# Shaping an antibody Fv against an ASCH domain

The target is an ASCH domain-containing protein from Acinetobacter, and the binder is an antibody Fv with a heavy and a light chain.

Target sequence: MNIVLSIKPQFTNLILDGSKTIEMRTKIGKNFINGATIIIYSSTPIKAIVATAKINQIQILKKNEITEEHLKKICISEQYFNDYMQEKENCYLIEIKHVKKLDTPLYLKDLRKLGFTAPQSFCYAKECVQNLIDRQL

Starting design: VH: EVQLVESGGGLVQPGGSLRLSCAASGYTFDDYTMNWVRQAPGKGLEWMGWISSDGDDTIYADSVKGRFTFSLDTSKSTAYLQMNSLRAEDTAVYYCARKDDGDYLDYWGQGTLVTVSS VL: DIQMTQSPSSLSASVGDRVTITCKASQNIGLGLAWYQQKPGKAPKALIYSGYYLHSGVPYRFSGSGSGTDFTLTISSLQPEDFATYYCQQYFYRRRTFGQGTKVEIK

Co-folded model of the target and the binder:
């Protein structure tokens, strides 16, 4: 089951240029496993699926185990990290690989015609959405 | 049409408790995070926090943390704000507001007034 | 935490005037800024998101600009229904912050 991740545009740009290799979350689903396909949805103002990638590995770390090298790969400041991790003890570091940019973004206005709703964090891709992505790649 | 309707405001004494409701309609309740914002009379807007659509993730502003609790009843498409240990400075109009997938507050309720006074 | 400072705190203007309101963030917030309009006794309404995108149904006389720390809301030709208080809000961080508001009054 392929995973749609909602990511802010500034961070999707960093994924696409190779600077960001880790996505950090405080919550993941059961299908977040090594080798799983990630469908990258760039949130407002882009509102489009822009790329796919693969999960290389997932690390579960305590807040105090996050290093400066982790933050560099996540591409966030310490201030951003502390805000994000407020009242949280653990996070999931999702290392990504094999990023493939779509030739043409799949915009939310068109995806809604297939019953797609932009996730607040993540969702699992329906077959119809996956078929549109497969045609691009 | 998206609508958010707050209710449950009123007069309460310091130290008291009150529960506010935010009834949502015109959209799929489970797809959106709910924010709470308040405005003291004659003052600006103060963000109070949010609750994710599944209820598992919450953030509270420091001014209300430990005293206020957000919750949801998805079967009724309703968000709740439980306010405990109320203080005079909690006197405000309380709004619920829906978070868009782009994280701004795209729709707001009309507000409900809470007055904390002896 | 992130402080949002609006300027001016209030202004007086006539119908047809060009009105400019600024919002300054204490730290870089990218494009994670929205503008809201609030009329007396009413709830706020979204005007601008992501610094410069118009929320649905907002007249084109409203525009936003800026990024990072300095943002501007402009009303190109003020209308009678535009007399209101305007708030900026950062949402780059999970803990949101509003500016203190700018009241636009009729001259």
């Amino acid at each position: 089951m392929n995973i749609v991740l909602s990511i802010k545009p500034q961070f999707t740009n960093l994924i696409l240029d190779g600077s960001k290799t880790i996505e950090m979350r405080t919550k993941i689903g059961k299908n977040f496993i090594n080798g799983a396909t990630i469908i990258i949805y760039s949130s407002t103002p882009i509102k489009a699926i822009v790329a796919t990638a693969k999960i290389n590995q997932i690390q579960i770390l305590k807040k105090n185990e996050i290093t400066e090298e982790h933050l560099k790969k996540i591409c966030i400041s310490e201030q951003y990290f502390n805000d994000y991790m407020q009242e949280k003890e653990n996070c999931y570091l999702i290392e990504i690989k094999h990023v493939k940019k779509l030739d043409t973004p799949l915009y939310l206005k068109d995806l809604r015609k297939l019953g797609f709703t932009a996730p607040q964090s993540f969702c699992y891709a329906k077959e119809c959405v996956q078929n549109l992505i497969d045609r691009q790649l | 049409e998206v609508q958010l309707v707050e209710s449950g405001g009123g007069l309460v004494q310091p130290g008291g408790s009150l529960r506010l409701s935010c009834a949502a309609s015109g959209y799929t309740f489970d797809d959106y995070t709910m924010n709470w914002v308040r405005q003291a009379p004659g003052k600006g807007l103060e963000w109070m926090g949010w609750i994710s659509s599944d209820g598992d993730d919450t953030i509270y502003a420091d001014s209300v943390k430990g005293r206020f609790t957000f919750s949801l009843d998805t079967s009724k498409s309703t968000a709740y704000l439980q306010m405990n240990s109320l203080r005079a400075e909690d006197t405000a109009v309380y709004y619920c507001a829906r978070k868009d997938d782009g994280d701004y507050l795209d729709y707001w309720g009309q507000g409900t007034l809470v007055t904390v006074s002896s | 935490d992130i402080q949002m400072t609006q300027s001016p705190s209030s202004l007086s203007a006539s119908v047809g005037d060009r009105v400019t309101i600024t919002c300054k963030a204490s730290q870089n917030i990218g494009l994670g800024l929205a503008w809201y309009q609030q009329k007396p006794g009413k709830a706020p309404k979204a005007l601008i998101y992501s610094g410069y995108y118009l929320h649905s149904g907002v007249p084109y006389r409203f525009s936003g600009s800026g990024s990072g720390t300095d943002f501007t809301l402009t009303i190109s030709s003020l209308q009678p229904e535009d007399f209101a208080t305007y708030y900026c809000q950062q949402y780059f961080y999970r803990r949101r912050t509003f500016g203190q508001g700018t009241k636009v009054e009729i001259k």

Every structure and binding outcome here comes from prediction, and none has been measured. Numbering runs sequentially along each chain, without an antibody numbering scheme. Binder residues are labelled heavy or light, and unlabelled residues belong to the target.

The starting design sits largely on target loops. Heavy D54, D56 and D57 in CDR-H2 pair with target lysines K27 and K88, while CDR-H3 reaches K8, Y41, T44 and Q120. CDR-L2 rests against P45, and CDR-L3 lies along the helix carrying Q79, Y80, D83 and Y84. This design is our first running best.

## 1. Heavy D54E + heavy G102Y

Predicted affinity with heavy D54E + heavy G102Y is sharply down. Beforehand, heavy D54 forms a salt bridge with K27, and the backbone of heavy G102 hydrogen-bonds to T44. The edited Fv cannot be placed reliably, so there are no new contacts to read. A tyrosine ring may crowd CDR-H3, but either edit could be responsible. Both are dropped.

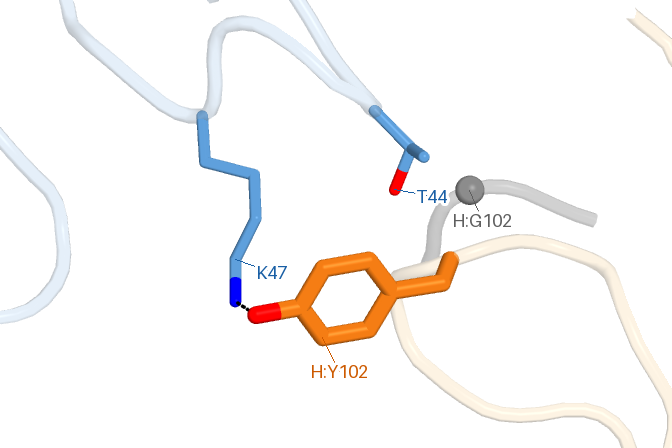
Heavy G102Y beside target T44 and K47, with the old side chain gray, the new one orange and target residues blue. In every panel, a dashed line is a polar contact in that particular model; the description keeps to bonds found in a majority of the models.

## 2. Heavy T33N

The short version for heavy T33N: likely no change in predicted binding. This CDR-H1 threonine only grazes Q120, whereas asparagine settles against it. The closer contact brings no evident benefit, and the starting design stays.

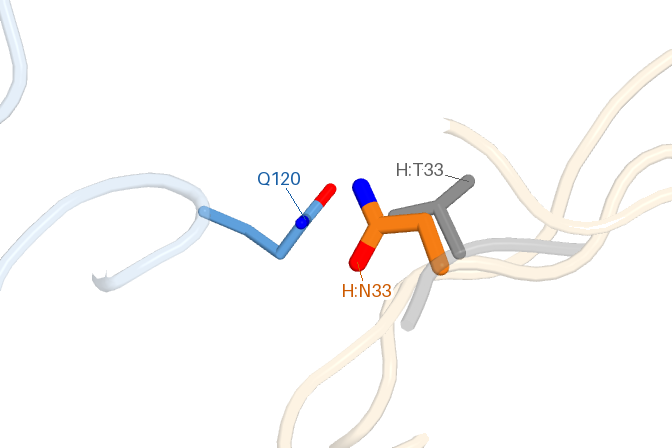
Heavy T33N beside target Q120.

## 3. Heavy D57E + heavy G102A + light Y49F

Binding after heavy D57E + heavy G102A + light Y49F is predicted to be much weaker. The original residues supply, respectively, a salt bridge to K88, a backbone hydrogen bond to T44 and framework packing against T44. No dependable arrangement emerges afterwards, and the edits are discarded. Replacing heavy G102 is a shared suspect with design 1, though neither design isolates it.

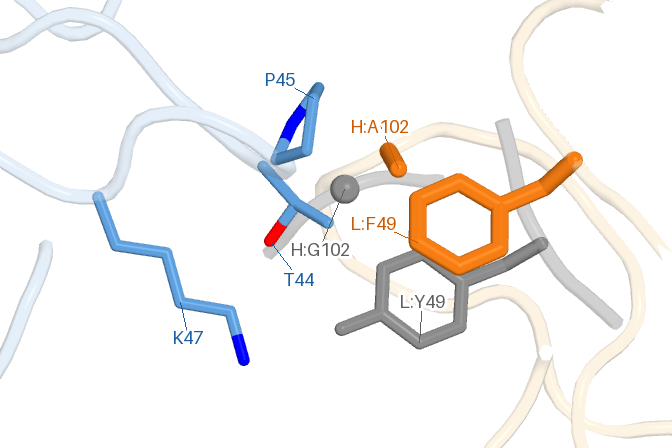
Light Y49F and heavy G102A with target T44, P45 and K47.

## 4. Heavy D101Q

The binder with heavy D101Q is expected to underperform the running best. This CDR-H3 aspartate hydrogen-bonds to Y41 and T44 and lies against A118. With glutamine, the placement of the Fv becomes uncertain. A short, charged carboxylate plausibly suits those hydroxyl-bearing residues better than a longer, neutral amide, and the aspartate stays.

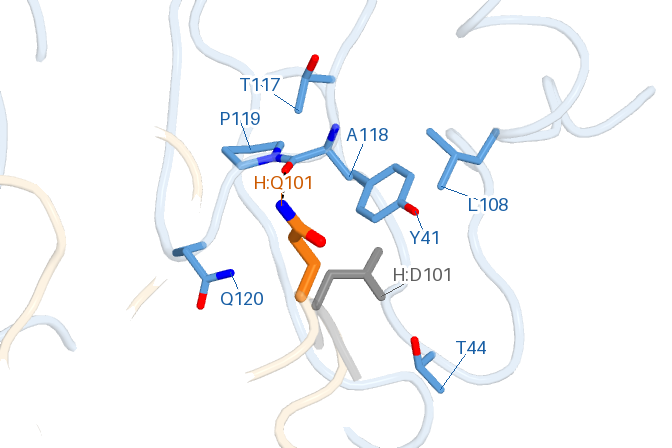
Heavy D101Q among target residues including Y41, T44 and A118.

## 5. Light G32D + light R94L

The bottom line on light G32D + light R94L is greatly improved predicted binding. In CDR-L1, light G32 has no lasting partner, but aspartate forms a salt bridge with K8 and a hydrogen bond to Q10. In CDR-L3, leucine gives up arginine's hydrogen bond to the Y84 backbone, while keeping the packing against Y84 and its own backbone bond to D83.

Nearby, light Y91 gains a backbone hydrogen bond to K8, and light R95 gains a salt bridge and a hydrogen bond to D83. Both the new charge pair and a nonpolar neighbour for Y84 could help, and we cannot divide the credit. This becomes the running best.

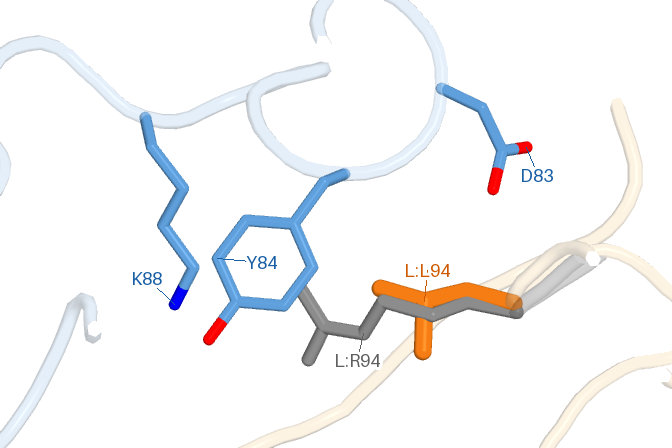
Light R94L with target D83, Y84 and K88.

## 6. Heavy K99M

In a word, the prediction for heavy K99M is better. The CDR-H3 lysine hydrogen-bonds to Q120, and methionine reaches the same residue through its backbone. Methionine offers similar length without charge, which may lower the cost of shedding water at the interface. The edit is carried forward.

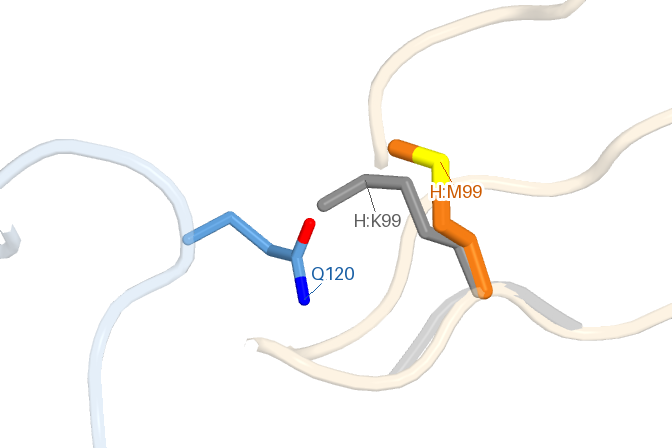
Heavy K99M beside target Q120.

## 7. Heavy G102S + heavy Y104F

With heavy G102S + heavy Y104F, computed affinity falls steeply. In the running best, heavy G102 just brushes S43 and T44, and heavy Y104 brushes T44. The variant has no trustworthy placement. Such faint contacts hardly explain the loss, which suggests that the shape of CDR-H3 matters. Neither edit is kept.

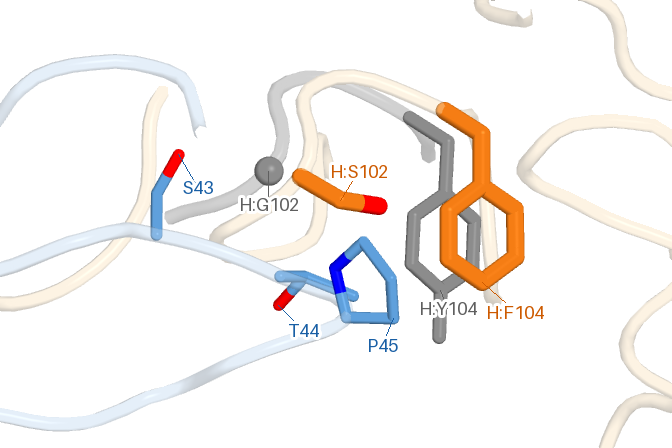
Heavy G102S and heavy Y104F with target S43, T44 and P45.

## 8. Light R96K

In short, light R96K gives better predicted binding. Neither arginine nor lysine at this CDR-L3 position holds a contact with the target. Elsewhere, backbone hydrogen bonds form from heavy D31 to Q120 and from light R95 to D83, and heavy I59 meets Q86. The effect appears indirect, perhaps because the smaller side chain lets the loops settle differently. The edit joins the running best.

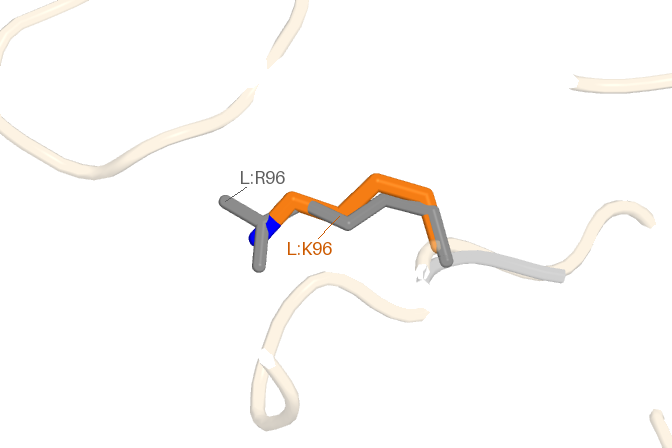
Light R96K, with no target residue near enough to draw.

## 9. Heavy D56E + heavy D100L + light Q27R

Modelled binding after heavy D56E + heavy D100L + light Q27R is far weaker. Heavy E56 keeps its charge but loses the salt bridge to K27. Leucine cannot reproduce the hydrogen bond to T44 or the salt bridge to K47 made by heavy D100. Light R27 still touches Q79, but without glutamine's hydrogen bond.

Heavy D101 also loses its bonds to Y41 and the T44 backbone, although heavy D103 picks up T44. The erosion of polar contacts probably explains the result, and the edits are dropped.

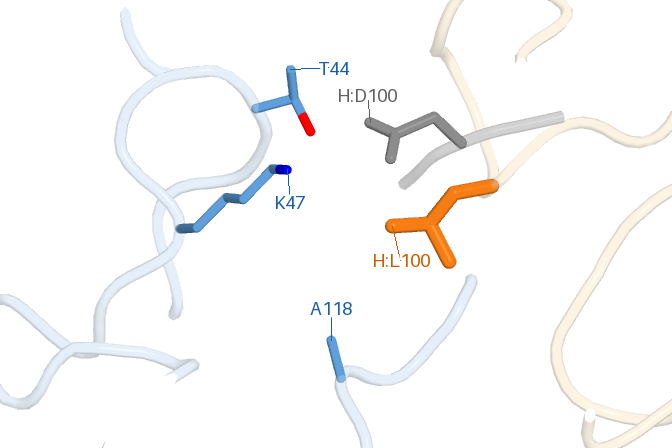
Heavy D100L with target T44, K47 and A118.

## 10. Heavy D56G + light Y93I + light R95L

The binder with heavy D56G + light Y93I + light R95L is predicted to fall far short of the running best. Glycine removes a salt bridge to K27. The ring of light Y93 spans target Q79, Y80 and D83, whereas isoleucine scarcely reaches Y80. Light L95 leans on D83 but lacks arginine's hydrogen bonds to D83 and Q86.

The heavy chain gains contacts with Y84, Q86 and K88 while losing salt bridges to E87 and K47. No single edit can be blamed, and none is kept.

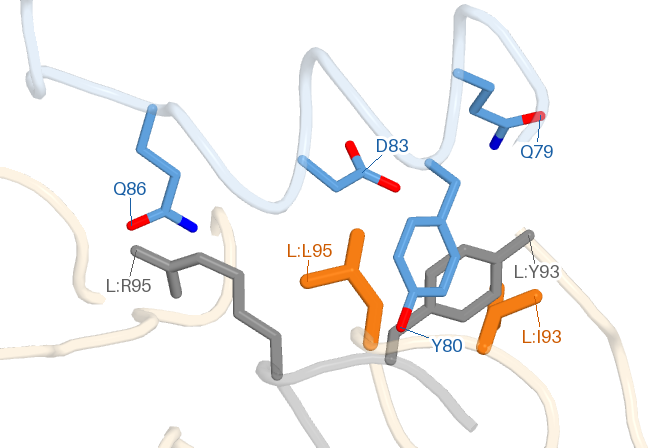
Light Y93I and light R95L with target Q79, Y80, D83 and Q86.

## 11. Heavy G102S

The verdict on heavy G102S is much poorer predicted binding. Glycine only skims S43 and T44, while serine presses against T44, so added contact is not necessarily useful. The loop may need a backbone conformation that favors glycine, or may lack room for a side chain. Either reading also fits designs 1, 3 and 7. Glycine stays.

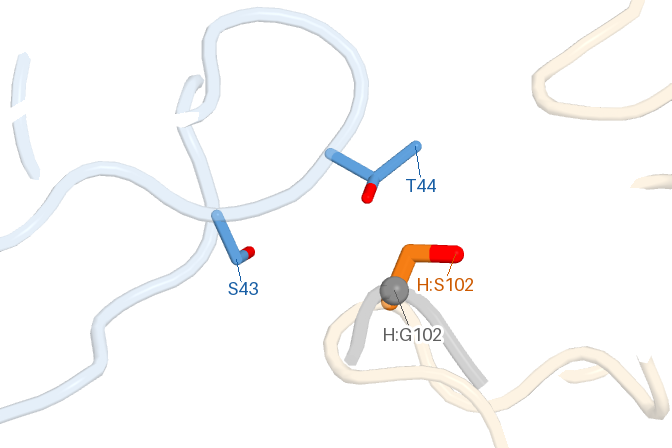
Heavy G102S beside target S43 and T44.

## 12. Light Y53I + light Y91F + light L94I

Summed up briefly, light Y53I + light Y91F + light L94I is predicted to be far worse. Light I53 still meets P45, and light F91 keeps the backbone bond to K8. Light I94 retains its bond to D83 but shifts its packing from Y84 to D83, and light R95 loses its hydrogen bond to Q86. Isoleucine's branching may disturb CDR-L3, though the lost ring or hydroxyl could also matter. The running best stands.

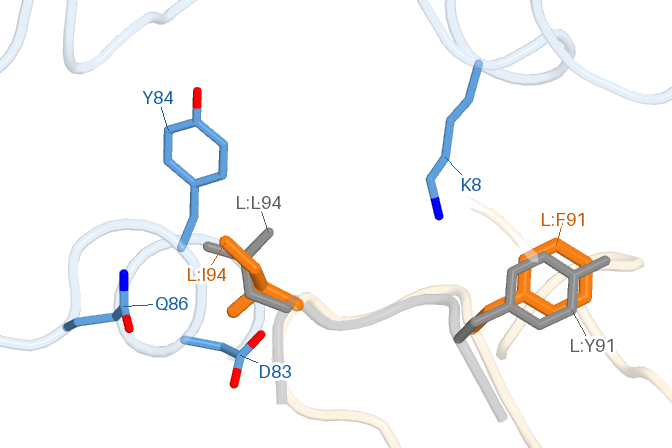
Light L94I and light Y91F with target K8, D83, Y84 and Q86.

## 13. Light S50L

Expected affinity with light S50L is down by a wide margin. Both serine and leucine at this CDR-L2 position contact P45. However, light Y49 loses its packing against P45, as do light Q27 against Q79 and heavy I59 against Q86. The bulkier residue may push the Fv out of position, and it is not kept.

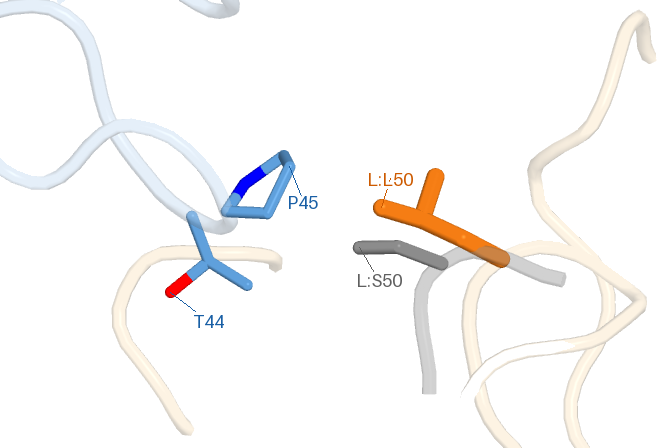
Light S50L beside target T44 and P45.

## 14. Heavy T33N + light G51A

The short version for heavy T33N + light G51A: predicted binding stays about the same. Asparagine again moves closer to Q120, and light position 51 engages the target with neither side chain. Light R95 gains a salt bridge and a hydrogen bond to D83, while heavy I59 leaves Q86. These shifts may offset one another, and the running best is unchanged.

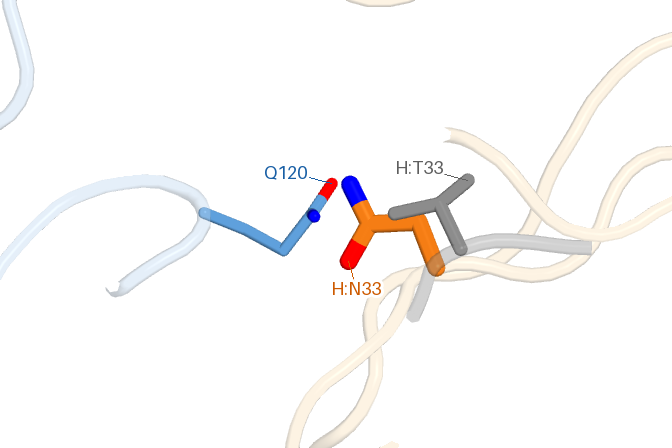
Heavy T33N next to target Q120.

## 15. Heavy S53N + heavy D103G + light G30Y

Binding after heavy S53N + heavy D103G + light G30Y is computed to be stronger. Two previously idle positions approach the target: heavy N53 lightly touches Q120, and light Y30 lies against Q10. Heavy D103, by now only grazing K8, gives way to a glycine with no partner. K8 gains a hydrogen bond from the heavy G102 backbone and packing from light F92. A closer fit around K8 and Q10 may explain the gain, and the edits are kept as a group.

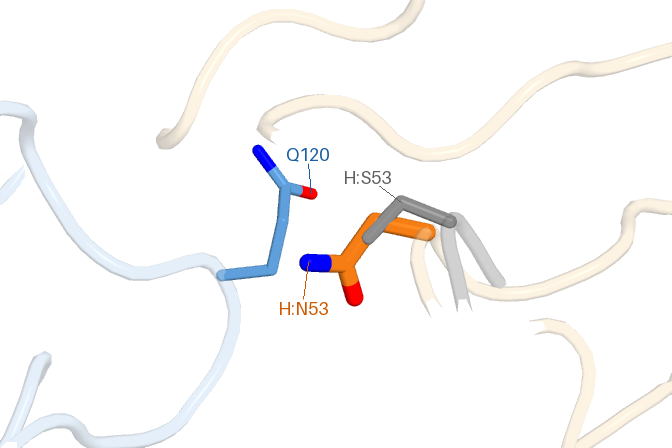
Heavy S53N beside target Q120.

## The overall best and what the target wants

Design 15 is the overall best, with far better predicted binding than the start. It carries heavy S53N + K99M + D103G and light G30Y + G32D + R94L + R96K.

Final design: VH: EVQLVESGGGLVQPGGSLRLSCAASGYTFDDYTMNWVRQAPGKGLEWMGWISNDGDDTIYADSVKGRFTFSLDTSKSTAYLQMNSLRAEDTAVYYCARMDDGGYLDYWGQGTLVTVSS VL: DIQMTQSPSSLSASVGDRVTITCKASQNIYLDLAWYQQKPGKAPKALIYSGYYLHSGVPYRFSGSGSGTDFTLTISSLQPEDFATYYCQQYFYLRKTFGQGTKVEIK

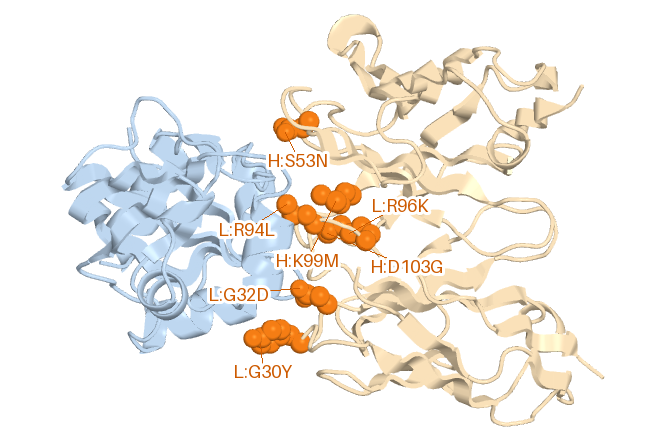
The final complex, with the target pale blue, the binder pale orange and side chains that differ from the start as orange spheres.

The predictions favor aspartates facing the target's lysines: light D32 at K8, heavy D54 and D56 at K27, heavy D57 at K88 and heavy D100 at K47. That evidence comes from combined edits. Single edits support aspartate at heavy 101 for Y41 and T44, glycine at heavy 102, methionine at heavy 99, a small serine at light 50 and lysine at light 96.

Along the target helix, the favored design offers aromatic light F92 and Y93 and nonpolar light L94, with light R95 hydrogen-bonding to D83 and Q86. Light Y49 and Y53 cover P45, and light Y30 covers Q10.

The predictions argue against adding bulk at heavy 102 or light 50 beside the S43 to P45 loop, against replacing heavy D101 with glutamine, and against combinations that strip away salt bridges or CDR-L3's contacts with the helix.